# Fitting a helical minibinder to an acidic face of TsaE

A surface that mixes carboxylates with exposed hydrophobic side chains poses a chemical problem. A binder has to cover the nonpolar parts without stripping water from charges it cannot pair. Such a site lies on TsaE, a tRNA threonylcarbamoyladenosine biosynthesis protein, here from Planctomycetota. All structures and binding effects described here were computed, and none were measured.

Target sequence: MNETDTVYEMRDLADTAVWGRRLGCRLRTGSVVALIGPLGSGKTTLVKSIAAGAGVADPREVNSPTFVLVNEYEARRSGEVLHLYHIDAYRLRGHDDLEALGFEEMCERGAVLIEWADRVLELLPQDRLTMRLDPIGEYQRRFVCQAGGARADVLLNGLASDCLRPAEEDGTAR

Starting minibinder: GIEPEEFERQFEELTRQRRALKRVAKRLRARAEAEGTDESRRAYAEAMEELFGVRRKSAVLIALR

Predicted complex (target, then binder):
């Protein structure tokens, strides 16, 4: 048992969408989110929800960057711009690949979401949010989250373990 | 794919380009922080766009490997 882990359970895709949007609205420059899970575990679906929460105008355009390795988006909240980098690490082999993609510069300029992060986990900053996505049913997911430092702690601060109902409780309150 | 020797040659060239652009971008960032003008911030942003252009080429090359 890891006492630093925080576990969230998503009953369906709506729970994932609400939880992801809440996480996304907490992203700031320097945030790193490392996503780990098998094919079909919902990594890209979660990234779409996070991007929506961060303020990306059309989250449907957020797709896995498997072929191009990195996609960049502008997220806008309250007049502020956050650069959002979405990396697919599946094809990365090590430090030189990650460096060549400009990872350090991405962290200095914006927030970074990394799918297949286990491929490069030891190369990522300690202060990151590491999430393992476990399918526990057809649309049910368990997110096991580990915050490695202060920036990552802020991402989880106040997020509830009972993932919220979409819109009916507070999503439409704006 | 790409032949390993050709990959390495292109990767080394892109790495050289990226490092040179990184040095320029660092100088322009320091200037933008010191001056705080729209012009100095624009210069930094343009340098970063050029740097990320090399990043995109690097991504394509890695995908071919």
């Amino acid at each position: 048992m890891n006492e630093t882990d925080t576990v969230y359970e998503m009953r369906d895709l709506a729970d994932t969408a609400v939880w992801g949007r809440r996480l996304g609205c907490r992203l700031r420059t320097g945030s790193v989110v490392a996503l780990i899970g098998p094919l079909g575990s919902g990594k890209t679906t979660l990234v779409k929800s996070i991007a929506a929460g961060a303020g990306v105008a059309d989250p449907r355009e957020v797709n896995s960057p498997t072929f191009v390795l990195v996609n960049e988006y502008e997220a806008r909240r309250s007049g502020e711009v956050l650069h959002l980098y979405h990396i697919d690490a599946y094809r990365l082999r090590g430090h030189d690949d990650l460096e060549a993609l400009g990872f350090e510069e991405m962290c200095e300029r914006g927030a970074v979401l990394i799918e297949w992060a286990d491929r490069v986990l030891e190369l990522l900053p300690q202060d990151r949010l590491t999430m393992r996505l476990d399918p526990i049913g057809e649309y049910q997911r368990r997110f096991v989250c580990q915050a490695g430092g202060a920036r990552a702690d802020v991402l989880l601060n106040g997020l509830a373990s009972d993932c919220l109902r979409p819109a009916e409780e507070d999503g439409t309150a704006r | 794919g790409i032949e390993p020797e050709e990959f390495e040659r292109q990767f080394e060239e892109l790495t050289r380009q990226r490092r040179a652009l990184k040095r320029v971008a660092k100088r322009l960032r320091a200037r933008a922080e010191a001056e705080g003008t729209d012009e100095s911030r624009r210069a930094y942003a343009e340098a970063m766009e050029e740097l990320f252009g090399v990043r995109r080429k690097s991504a394509v090359l890695i995908a071919l490997r």

The binder had 65 residues, and every residue numbered above 65 in this account belongs to the target. Binder helix 1 faced an acidic rim, where R18 paired with the target's E99, K22 with E104 and E105, and R29 with E108. On helix 2, F52 lay against the target's Y85, E105, M106 and R109, R55 against L101 and M106, and I62 against L69 and D97. The terminal R65 paired with the target's D97.

Each trial made three mutations in the parent, the best design up to that point.

## The acidic rim and the middle of helix 2

Trial 1 made R18→E + R29→F + F52→R, and predicted binding was much weaker. The complex could not be modelled reliably, so the new contacts were unknown. The mutations removed the arginines paired with the target's E99 and E108 and put an acid where E99 might repel it. They also replaced the ring beside Y85 and M106 with a charge.

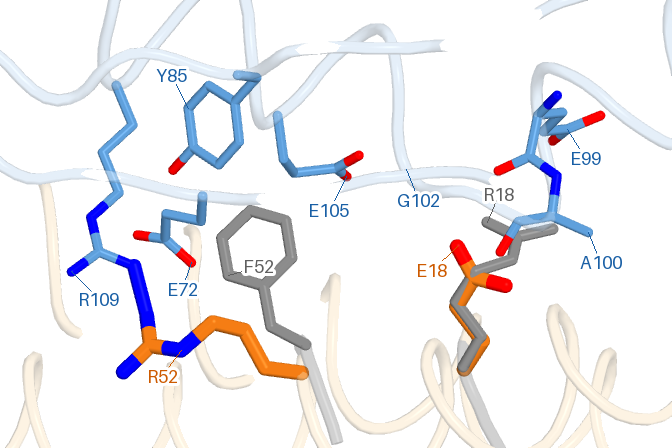
F52→R and R18→E near the target's Y85, E99, E105 and R109, with old side chains in gray, new ones in orange and target residues in blue. Only one of the repeated predictions is pictured each time, with dashes for its possible hydrogen bonds; the discussion ignores those that don't recur across predictions.

With R55→N + A59→L + I62→T, trial 2 was predicted to bind far worse. Again, no dependable binding geometry emerged. The original residues had covered the target's L69, L101 and M106. Shorter, polar side chains at 55 and 62 may have covered less of this patch, while leucine at 59 needed more room than alanine.

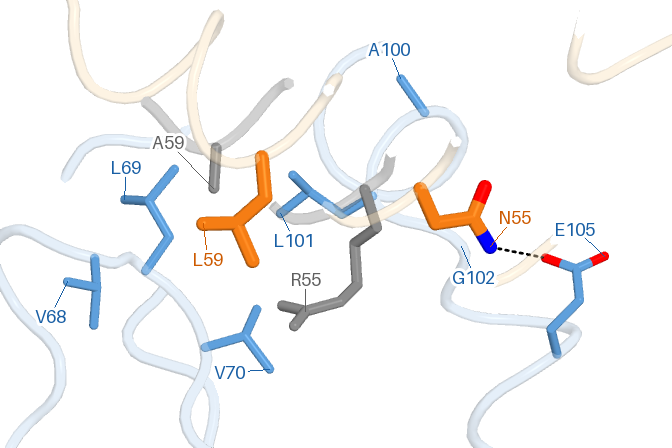
R55→N and A59→L with the target's V68, L69, V70 and L101.

Trial 3, R18→E + M48→I + F52→Y, gave much lower predicted affinity. E18 only grazed the target's E99 and A100, and I48 lost methionine's hold on E105 and R109. Y52 hydrogen-bonded to R109 but gave up the broad contact of phenylalanine. The binder's K22 and R29 also lost their salt bridges to E104 and E108, suggesting that the whole rim had loosened.

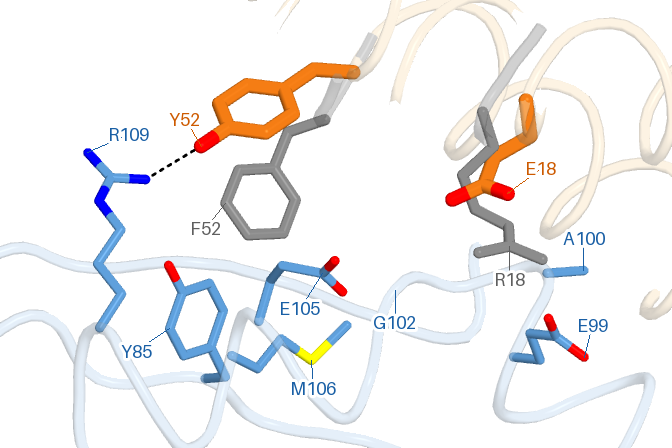
F52→Y and R18→E beside the target's Y85, E99, M106 and R109.

After R18→L + F52→Y + R65→E in trial 4, predicted binding was greatly reduced. The binder's placement was too uncertain to read contacts from. Both arginines had paired with target acids, E99 and D97. Leucine cannot form a salt bridge, and glutamate at 65 would probably repel D97, even if it suited the nearby R93.

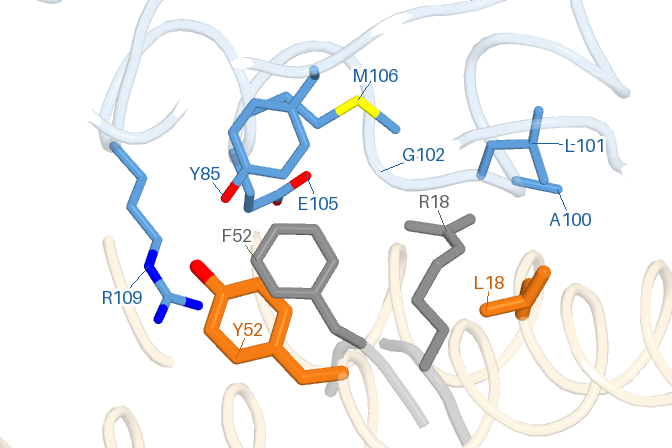
F52→Y and R18→L with the target's Y85, A100, M106 and R109.

## Along helix 2 toward the target's loops

Trial 5 introduced F11→K + R55→V + S58→F and left predicted binding essentially unchanged. K11 did not keep phenylalanine's contacts with the target's D96 and A100. V55 still touched L101 but no longer M106, and F58 rested on A100 as serine had. Either the lost contacts mattered little or the larger residue at 58 made up for them. The parent was kept.

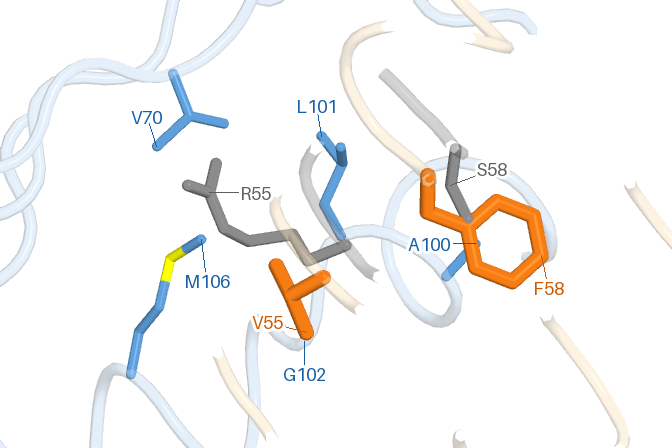
R55→V and S58→F near the target's A100, L101 and M106.

For R29→Y + F52→H + I62→L, in trial 6, predicted affinity was far lower. L62 kept the target's L69 and D97 and also reached L101. However, neither Y29 nor H52 stayed in touch with the target, so the salt bridge to E108 and the cover over Y85 and M106 disappeared. Those losses probably outweighed any gain at 62.

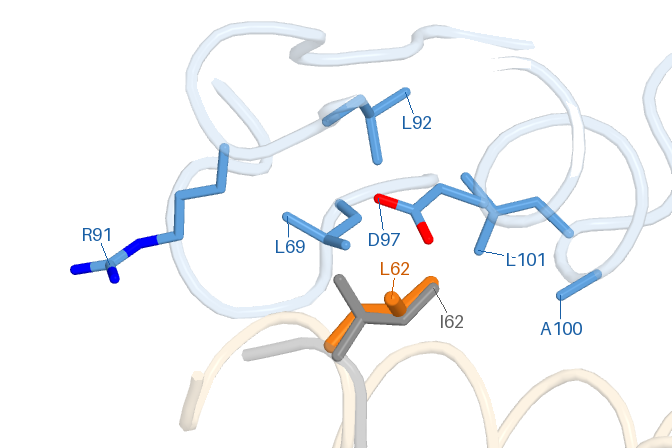
I62→L among the target's L69, D97 and L101.

Trial 7 combined R18→H + A59→V + A63→W, and predicted binding was stronger. A63 had offered only a backbone hydrogen bond to the target's R91. W63 lay against F67 and R91 and hydrogen-bonded to the F67 backbone, a good use of a broad ring that also carries a donor. V59 added V68 to its contact with L69, while H18 traded the E99 salt bridge for a hydrogen bond to that residue's backbone.

Better coverage of the target's loops is a plausible explanation, though no single mutation could be credited. This design became the parent.

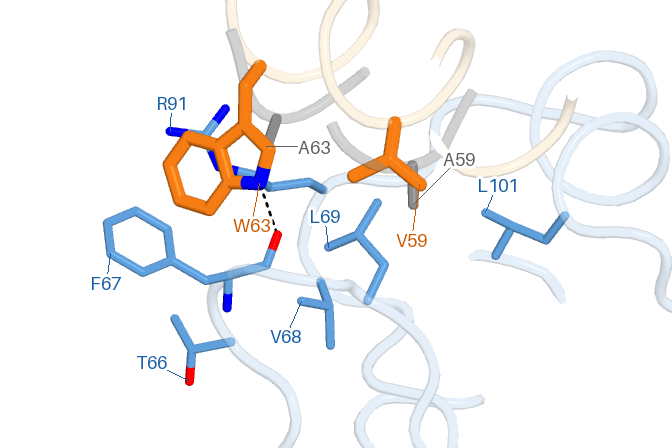
A63→W and A59→V against the target's F67, V68, L69 and R91.

## The surface around the target's L101 and G102

In trial 8, F11→N + K22→R + R55→L made predicted binding much weaker. R22 formed salt bridges with the target's E99, E104 and E105, but N11 fell away from D96 and A100. In this parent, R55 had touched V70 and L101 and hydrogen-bonded to the L101 backbone, whereas L55 shifted to G102 and E105. The extra charge pairs did not rescue the design, perhaps because exposed salt bridges compete with water.

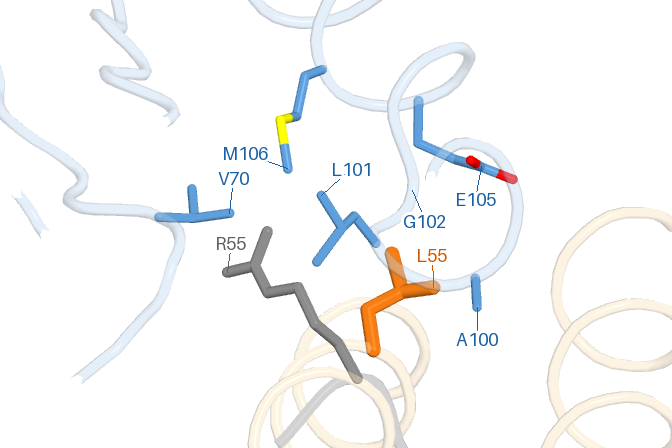
R55→L with the target's V70, L101, G102 and E105.

Trial 9 tested K26→M + F52→D + R55→H and was predicted to bind far worse. It yielded no trustworthy arrangement of the two chains. Methionine could not replace the salt bridge from binder K26 to the target's E104. Aspartate at 52 removed the ring from Y85 and M106 and added negative charge to an acidic neighborhood, a likely liability.

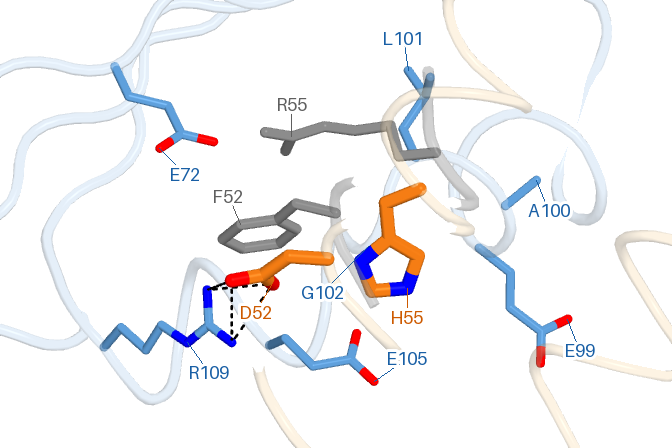
R55→H and F52→D near the target's E72, L101, E105 and R109.

Predicted affinity for F11→M + R55→Q + V59→F, trial 10, was also much lower. The model did not settle on a convincing complex. Valine at 59 had already reached the target's V68 and L69, so phenylalanine may have been too bulky. The changed side chains facing A100 and L101 could also have contributed.

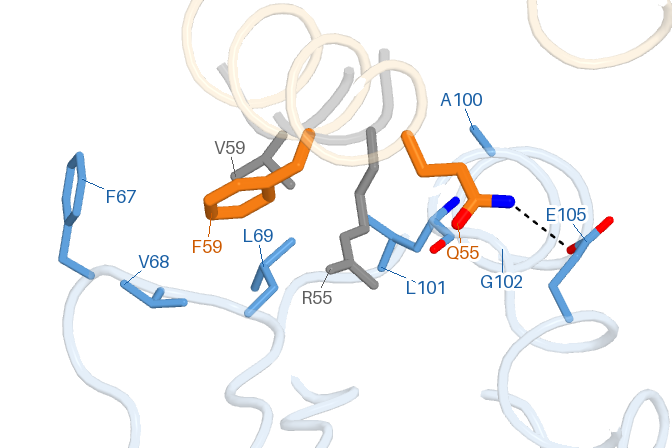
V59→F and R55→Q with the target's V68, L69 and L101.

Trial 11 made H18→R + R55→F + V59→A, and predicted binding was improved. R18 regained its salt bridge with the target's E99, while A59 only brushed V68, L69 and L101. F55 gave up arginine's backbone hydrogen bond and spread across L101, G102 and E105. Glycine has no side chain, so the surface there may suit a flat ring. The binder's R56 also gained a salt bridge with the target's E72.

This design became the parent. With positions 18 and 59 restored, it carried only F55 and W63 as changes from the start.

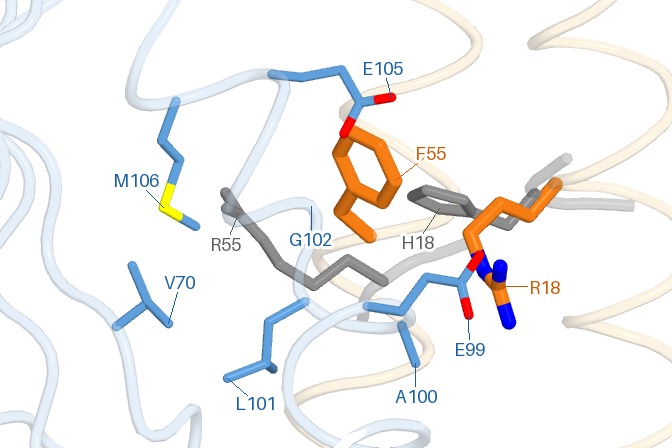
R55→F and H18→R beside the target's E99, L101, G102 and E105.

With F11→A + F55→Y + I62→M, trial 12 was predicted to bind worse. Y55 kept the ring's contacts, reached the target's A100 and hydrogen-bonded to E105, and M62 extended to A100 and L101. Meanwhile A11 lost touch with the target, R18 lost its salt bridge to E99, and W63 left L69. The local gains may have come at the cost of the fit elsewhere.

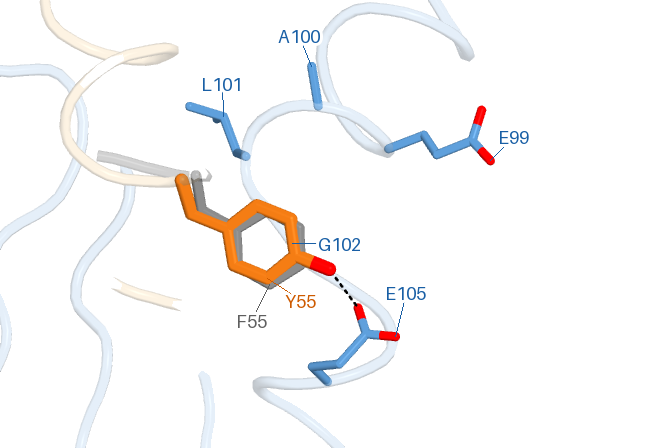
F55→Y with the target's A100, L101, G102 and E105.

Trial 13, M48→Y + F55→W + R65→S, had greatly reduced predicted binding. W55 covered the same target residues as phenylalanine. Y48 hydrogen-bonded to the target's Y85 and touched R109, but the binder's F52 lost Y85 and E105, as though crowded by the larger rings. S65 could not replace arginine's salt bridge to D97 or its hydrogen bond to the R91 backbone.

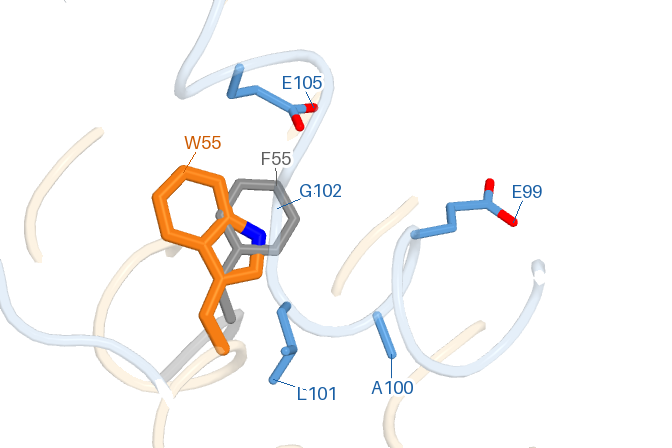
F55→W over the target's L101, G102 and E105.

In trial 14, F52→R + F55→H + W63→A left predicted affinity about level, and the parent stayed. H55 preserved the ring contacts with the target's L101, G102 and E105. R52 touched only the like-charged R109, and A63 kept just its backbone hydrogen bond to R91. The binder's K22 regained a salt bridge with E104, but the contacts do not explain why such losses were tolerated. The result cautions against treating F52 or W63 as indispensable.

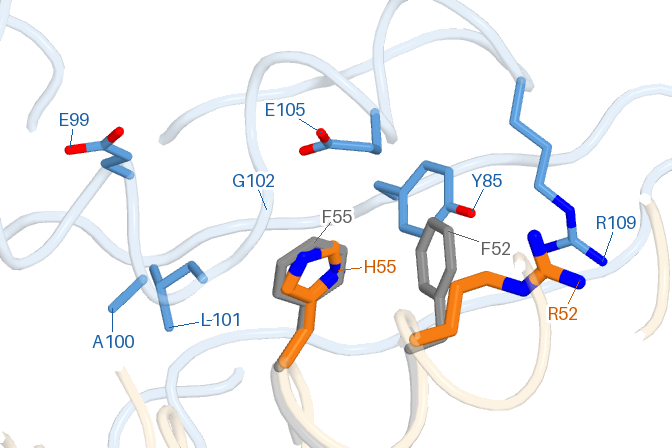
F55→H and F52→R near the target's Y85, L101, G102 and R109.

## Position 60 and its neighbors on helix 2

Trial 15 brought F11→L + V60→R + R65→K, and predicted binding was far weaker. L11 lost the target's D96 and A100, and R60, like valine before it, made no lasting contact. K65 remained near the like-charged R93 but no longer bonded to D97 or the R91 backbone. Lysine keeps the charge, yet probably cannot span these partners as arginine's longer, forked side chain can.

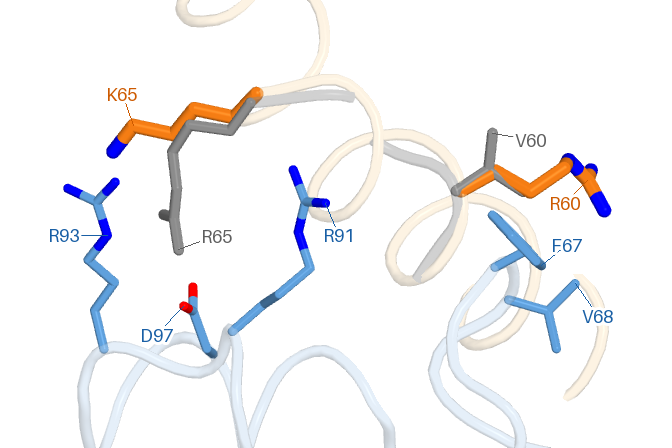
R65→K and V60→R with the target's F67, R91, R93 and D97.

The F55→L + S58→T + V60→I design of trial 16 was predicted to bind much worse. L55 kept the target's L101 and G102 but not E105, which the binder's M48 and L51 also left. T58 touched A100 as serine had, and I60 stayed clear of the target. R18 lost its salt bridge to E99, so a wider shift in fit may have been responsible.

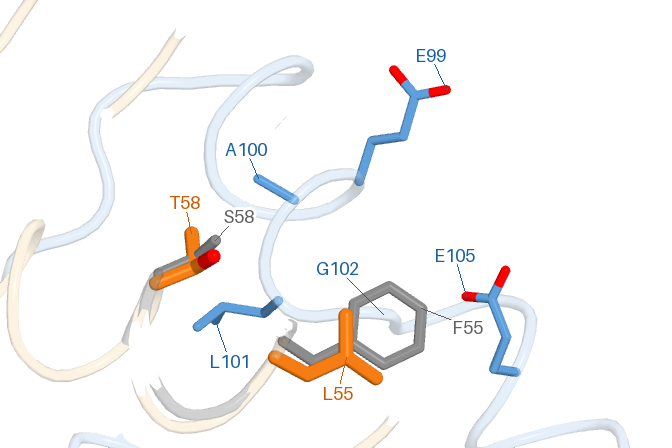
F55→L and S58→T beside the target's A100, L101, G102 and E105.

Trial 17 made R18→N + F55→L + V60→M, with much lower predicted affinity. N18 gave up the salt bridge to the target's E99 and only skimmed A100. L55 again missed E105, and M60 found no partner. Leucine at 55 appeared only in designs with weaker predicted binding, though always alongside other mutations.

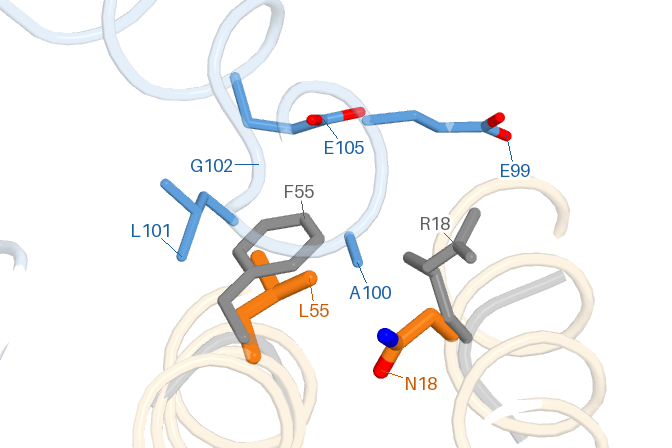
F55→L and R18→N near the target's E99, A100, L101 and E105.

## What TsaE wants from a binder

The best design overall came from trial 11. It differed from the start by R55→F + A63→W, and together these gave far stronger predicted binding and a confidently modelled interface.

Final minibinder: GIEPEEFERQFEELTRQRRALKRVAKRLRARAEAEGTDESRRAYAEAMEELFGVFRKSAVLIWLR

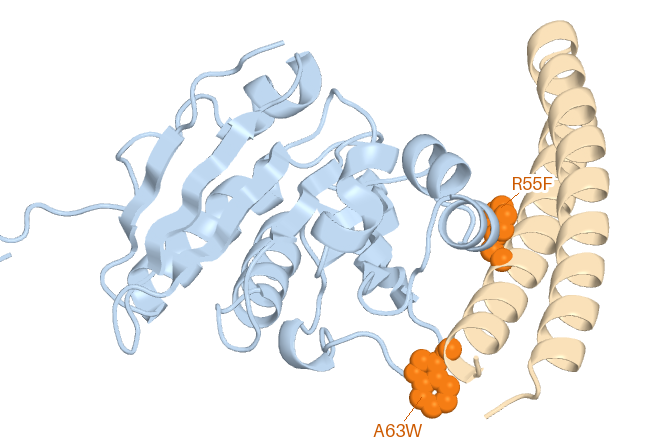
The whole final complex, with the target in pale blue, the binder in pale orange and the side chains that differ from the start as orange spheres.

The predictions favor a largely nonpolar helix 2 flanked by positive charges. Phenylalanine at 55 covered the target's L101, G102 and E105, and tryptophan at 63 covered F67, L69 and R91. F52 over Y85 and M106, I62 over L69, and a small residue at 59 completed this face. These are preferences, since a design with R52, H55 and A63 was predicted to bind about as well.

Around the edge, the predictions favor arginine at 65 for the target's D97 and the R91 backbone, along with R18, K22 and R29 for E99, E105 and E108. Histidine was also accommodated at 18.

They argue against acids at 18, 52 or 65, leucine at 55, large side chains at 59, and replacing R65 even with lysine. Changes at 60 never engaged the target. Because mutations always came in groups, each of these points is an inference, and a new contact is best weighed against what the rest of the interface loses.